Student: The target is a GGDEF domain-containing protein from Gammaproteobacteria, with this sequence: LFQFLERLLAEKAGKSPVAVLMLDLDRFKPINDQHGHPAGDAVLYAIAERLSACVSQDDTVARMGGDEFPLLLPSQGDREIALKRAIQVAELILGRLARPFPLEGREFFVTASIGVALS

The starting binder is a nanobody, numbered sequentially along its chain: QVQLQESGGGLVQAGGSLRLSCAASGSTSGIFRYGWYRQAPGKQRELVAVILGGTPNYADSVKGRFTISRDNAKNTVYLQMDSLRPEDTAVYYCNALSLKGTLQRYWGQGTQVTVSS

The two are predicted to dock like this:
Amino acid sequence: LFQFLERLLAEKAGKSPVAVLMLDLDRFKPINDQHGHPAGDAVLYAIAERLSACVSQDDTVARMGGDEFPLLLPSQGDREIALKRAIQVAELILGRLARPFPLEGREFFVTASIGVALS
Amino acid sequence: QVQLQESGGGLVQAGGSLRLSCAASGSTSGIFRYGWYRQAPGKQRELVAVILGGTPNYADSVKGRFTISRDNAKNTVYLQMDSLRPEDTAVYYCNALSLKGTLQRYWGQGTQVTVSS
């Protein structure tokens, strides 16, 4: 787990800070347990689509395990600018994930927890 | 890596039809979403249609006239465009989202659609 993050950070390491968002999906296991893995996969892809709309081309969205998405947000500015953007992106993500996921004639509800750190 | 190649553009009279194709090649197994975008001169690129896990969605301006579909066996996505209007004139781009470790976005080179009155 840490080795994957270390590789991603090493690829982005440089003079400028990199913000790391650790997105953890709440209560994702019950979706798989109640509706099967194909439904869980459909929800994960729908989440990935919404995340893609919250970030820029310079940002990295990755998936670790079944329900974790680390995001790396490089900054051109100092640590304060990097943190401000990271918080804005985190709030945008939480807002976008709060909307229901209408898949296969059902609505799925997923919430998430996001940790923010600077490199 | 994924390569996207559009085809099927051209000149058509208003009211006519065109079918665009987008063939995907390379490491296509991670693709979970295809989309069609368009860009008219002097305007921003805009979403036309997407297909996510077999479910299509459309921009309001094309609902009822355009249909997105995919053929998984051929790794090809289509945009059937009916009842074309001069305002549909644009370069149409195929787009794909893939998730294999990291999220990747791919774009085709675009195909010109021109609708004359």

How does it sit?

Tutor: The structures and the effects on binding are all computed judgments, not measurements. Binder Phe32, in CDR1, lies against Tyr45, Ala48 and Glu49 of a target helix. Binder Arg33 forms a salt bridge with that glutamate, which CDR3's Leu97 also touches, while CDR2's Leu52 meets target Ala46.

Further along CDR3, Gly101 and Leu103 make backbone hydrogen bonds with target strand residues Arg63 and Val61. Binder Leu99 rests on Arg63, Thr102 on target Leu8, Thr60 and Ala62, and Arg105 bonds to the backbone of target Ser52.

Student: The best design so far is our reference, and mutations are always in the binder. In the first trial, does binding survive Gly53 to Leu?

Tutor: Yes, and it is predicted to improve. The CDR2 glycine has no lasting contact, whereas leucine reaches target Ala42 and Tyr45, plausibly covering nonpolar helix surface. This becomes the reference.

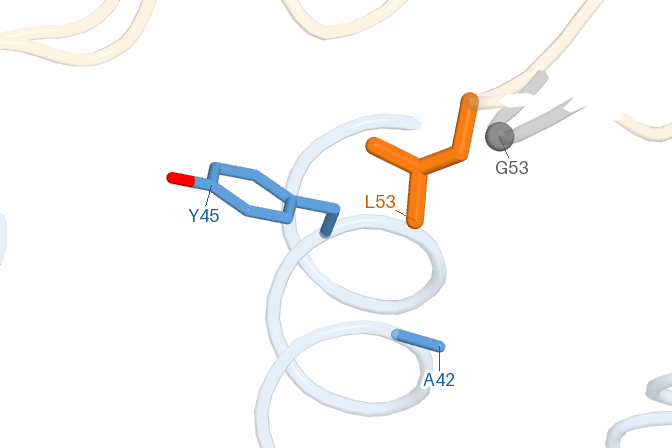
Gly53 to Leu beside target Ala42 and Tyr45, with old side chains gray, new ones orange and target residues blue. Throughout, dashed lines are the polar contacts of just the one model drawn; only those that persist from model to model count as bonds in the text.

Student: Does Leu52 to Phe with Leu97 to Lys lose or gain affinity?

Tutor: It loses a great deal of predicted affinity. In the reference both leucines touch target Glu49, and Leu52 also meets Ala46. The variant has no reliable pose, so neither mutation can be singled out.

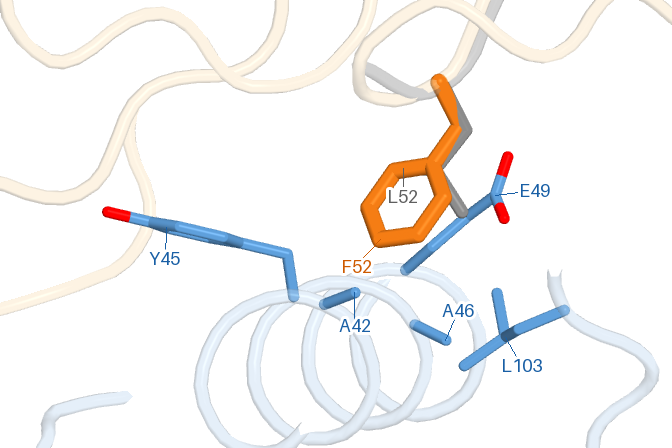
Leu52 to Phe, overlaid on the earlier pose, near target Ala42, Tyr45, Ala46 and Glu49.

Student: True or false: Leu52 to Phe with Thr102 to Asp would outperform the reference.

Tutor: False, it is expected to do far worse, again without a dependable pose. A ring may crowd Leu52's place on the helix, or a charge may be unwelcome where Thr102 meets target Thr60 and Ala62.

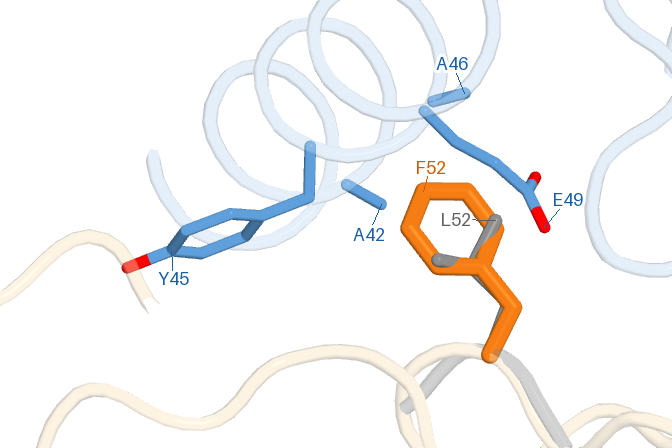
Leu52 to Phe, superimposed on the earlier pose, with target Ala42, Tyr45, Ala46 and Glu49.

Student: Evaluate Gly101 to Glu with Arg105 to Lys.

Tutor: Predicted affinity increases. Glutamate keeps the backbone bond to target Arg63, and adds packing on Phe4 and a salt bridge with Arg7. Lysine keeps the bond to target Ser52 and also leans on it. Either could help, and both enter the reference.

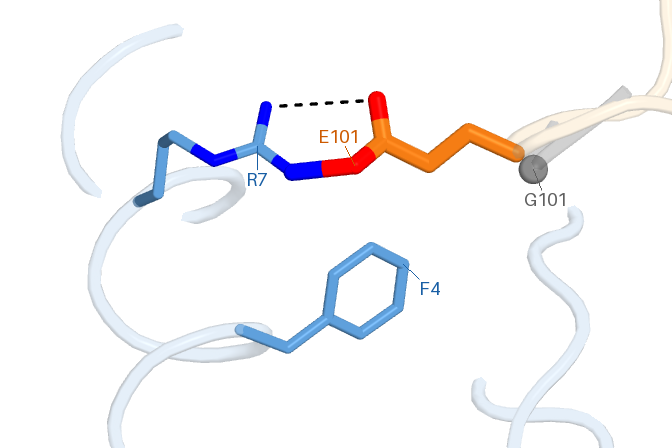
Gly101 to Glu beside target Phe4 and Arg7.

Student: Does binding survive Leu97 to Lys with Glu101 to Gly?

Tutor: No, it weakens sharply in the prediction, and no pose is trustworthy. Glycine gives up the side chain that meets target Phe4 and Arg7, but earlier designs dock with glycine there. Suspicion therefore falls on Lys97, despite its charge complementing target Glu49.

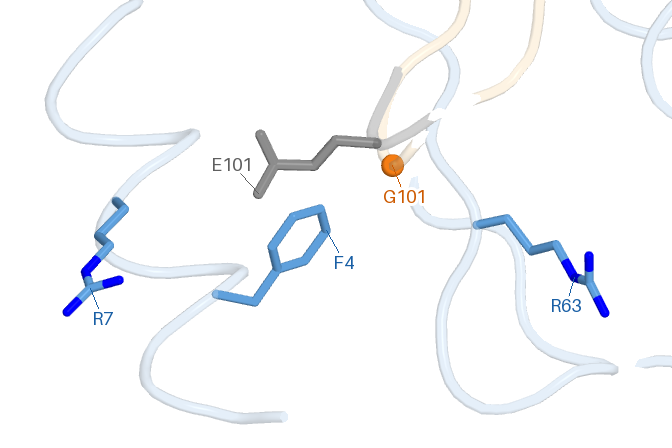
Glu101 to Gly with target Phe4, Arg7 and Arg63.

Student: Is Phe32 to Ile with Leu97 to Phe a loss or a gain?

Tutor: A large predicted loss, leaving the pose uncertain. Isoleucine may be a poor substitute for the broad ring against target Tyr45, Ala48 and Glu49, though the new ring at position 97 could also contribute.

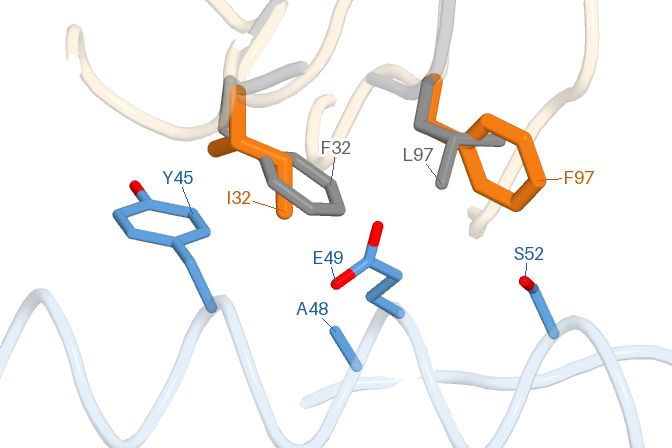
Phe32 to Ile and Leu97 to Phe, placed on the earlier pose, with target Tyr45, Ala48, Glu49 and Ser52.

Student: True or false: Phe32 to Ile with Glu101 to Ile beats the reference.

Tutor: False, it is predicted to fall far short, with no convincing pose. Ile101 cannot form a salt bridge with target Arg7. Ile32 is common to this trial and the previous one, which suggests, without proving, that the ring matters.

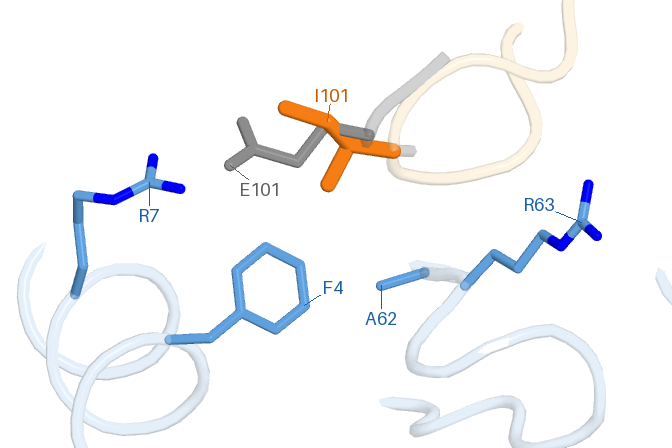
Glu101 to Ile, overlaid on the earlier pose, with target Phe4, Arg7, Ala62 and Arg63.

Student: What is the effect of Leu53 to Asn with Glu101 to Arg?

Tutor: None is discernible in predicted affinity, so the reference stands. Asparagine keeps target Tyr45 but loses Ala42. Arginine keeps target Phe4 and the backbone bond but loses the salt bridge. Binder Leu97 picks up target Ser52, yet the contacts don't clearly explain the tie.

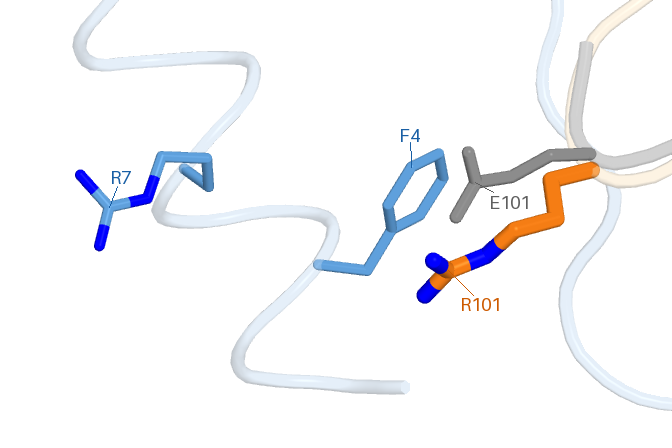
Glu101 to Arg beside target Phe4 and Arg7.

Student: Does binding survive Phe32 to Lys with Leu52 to Phe?

Tutor: No, modelled binding is far weaker and the pose unresolved. Lysine puts a charge where a ring covers target Tyr45 and Ala48, and phenylalanine adds bulk at target Ala46. Either might disturb the fit against the helix.

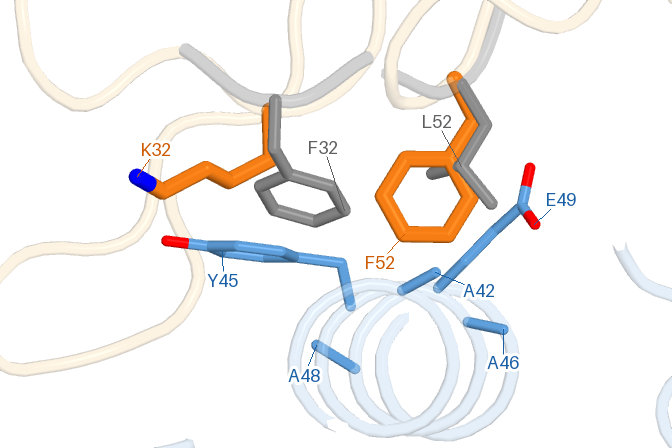
Phe32 to Lys and Leu52 to Phe, set on the earlier pose, with target Ala42, Tyr45, Ala46, Ala48 and Glu49.

Student: Does Glu101 to Asn alone lose or gain affinity?

Tutor: It is predicted to lose affinity. Asparagine retains target Phe4 and the backbone bond to Arg63, but not the salt bridge with Arg7. That bridge probably helps, although the tie involving Arg101 suggests it is not indispensable.

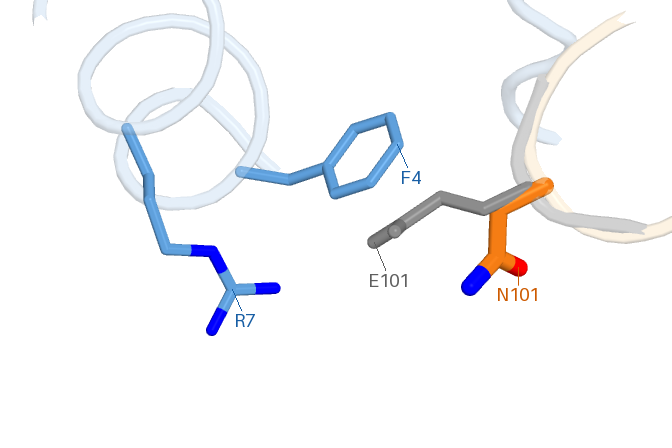
Glu101 to Asn beside target Phe4 and Arg7.

Student: True or false: Leu97 to Gln with Lys105 to Ile would come out ahead.

Tutor: False, it is expected to underperform. Glutamine only grazes target Glu49 and Ser52, and isoleucine cannot supply lysine's hydrogen bond to Ser52. Binder Phe32 also loses target Ala48, and binder Leu52 loses Ala46, suggesting a looser grip on the helix.

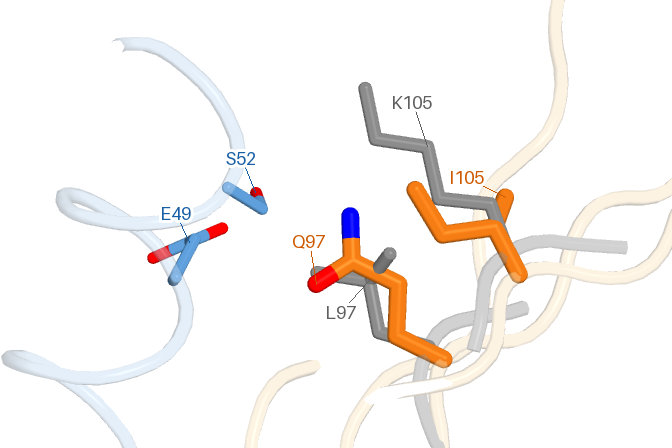
Leu97 to Gln and Lys105 to Ile with target Glu49 and Ser52.

Student: Evaluate Gly54 to Thr with Leu97 to Tyr.

Tutor: Computed affinity increases. Where glycine has no stable contact, threonine hydrogen-bonds to Glu104 in a target loop. Tyrosine only brushes target Glu49 and Ser52, and target Ala48 trades binder Phe32 for binder Leu103. The new bond is a plausible cause, but it is not isolated. Both mutations join the reference.

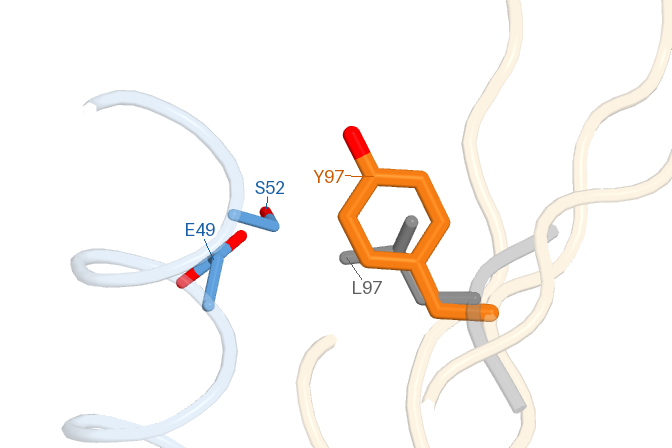
Leu97 to Tyr with target Glu49 and Ser52.

Student: Does binding survive Leu103 to Ile intact?

Tutor: No, it is predicted to weaken. Isoleucine keeps target Ala48, Val61 and the backbone bond but loses Ser52, while binder Phe32 regains Ala48. Branching closer to the backbone probably fits less well between helix and strand.

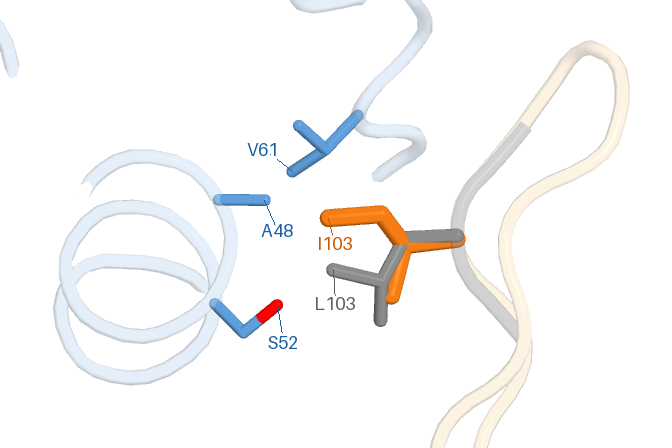
Binder Leu103 to Ile with target Ala48, Ser52 and Val61.

Student: Does Arg33 to Lys with Tyr97 to Ser gain or lose?

Tutor: It loses heavily in the prediction. Lys33 preserves the salt bridge to target Glu49, and Ser97 hydrogen-bonds to that residue. Binder Phe32 and Lys105 engage it too, and Lys105 bonds to target Ser52, while binder Leu103 loses Ala48. These contacts hardly explain so large a drop, and more polar bonds need not mean a better design.

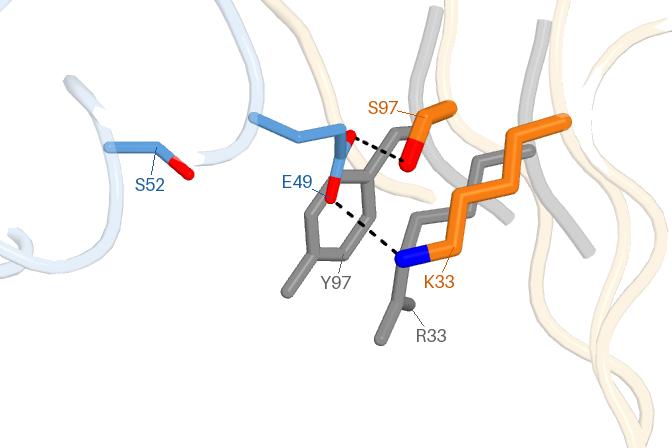
Arg33 to Lys and Tyr97 to Ser with target Glu49 and Ser52.

Student: True or false: Arg33 to Ser with Thr102 to Asn outperforms the reference.

Tutor: False, it is predicted to be far worse, with no credible pose. Serine cannot form the salt bridge to target Glu49, and asparagine lacks threonine's methyl group, which may suit the patch of target Leu8, Thr60 and Ala62.

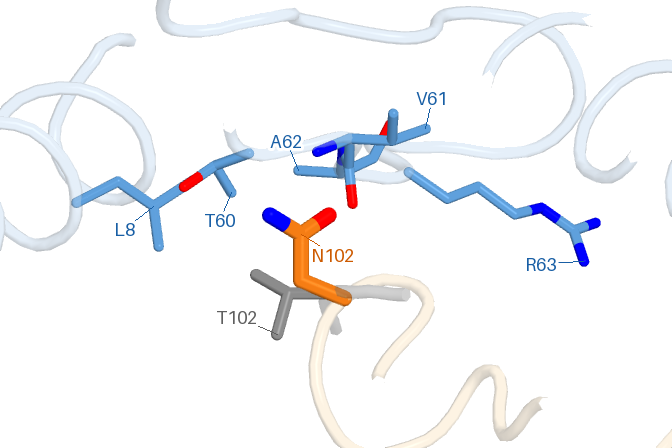
Thr102 to Asn, superimposed on the earlier pose, with target Leu8, Thr60, Val61, Ala62 and Arg63.

Student: How do Arg33 to Asn and Tyr97 to His affect affinity?

Tutor: Predicted affinity decreases greatly, and the pose is undetermined. Tyr97 has little contact to lose, so removing the positive charge facing target Glu49 is a reasonable suspect, though histidine may share the blame.

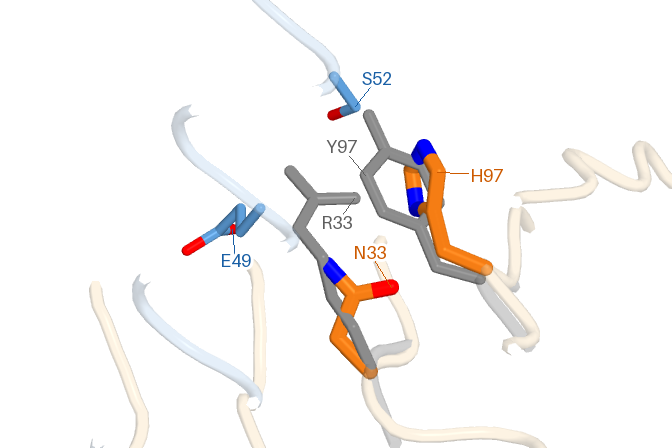
Arg33 to Asn and Tyr97 to His, overlaid on the earlier pose, with target Glu49 and Ser52.

Student: Which design is best overall?

Tutor: The one carrying Leu53, Thr54, Tyr97, Glu101 and Lys105. It has a confident modelled interface and is predicted to bind far better than the start. Its sequence is: QVQLQESGGGLVQAGGSLRLSCAASGSTSGIFRYGWYRQAPGKQRELVAVILLTTPNYADSVKGRFTISRDNAKNTVYLQMDSLRPEDTAVYYCNAYSLKETLQKYWGQGTQVTVSS

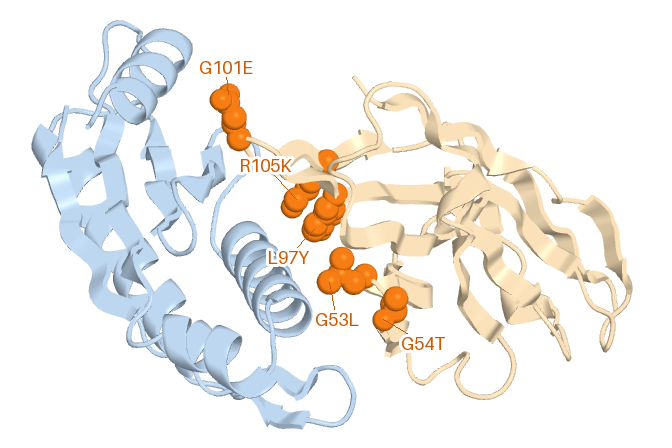
The final complex, target pale blue and binder pale orange, with side chains that differ from the start as orange spheres.

Student: What does this target want from a binder?

Tutor: Along the target helix, the predictions favor nonpolar cover from binder Phe32, Leu52 and Leu53, with Arg33 opposite Glu49. Binder Thr54 and Thr55 offer hydrogen bonds to target Glu104. They also favor CDR3 backbone pairing with target Val61 and Arg63, supported by Leu99, a compact Thr102 and leucine rather than isoleucine at 103. Glutamate at 101, facing target Arg7, is preferred to asparagine. The better designs have leucine or tyrosine at 97 and a basic residue at 105.

Be wary of replacing binder Phe32, Arg33 or Thr102, or of introducing Phe52 or Lys97. Every such variant is predicted to be far worse, although each carries two mutations, so individual blame remains an inference.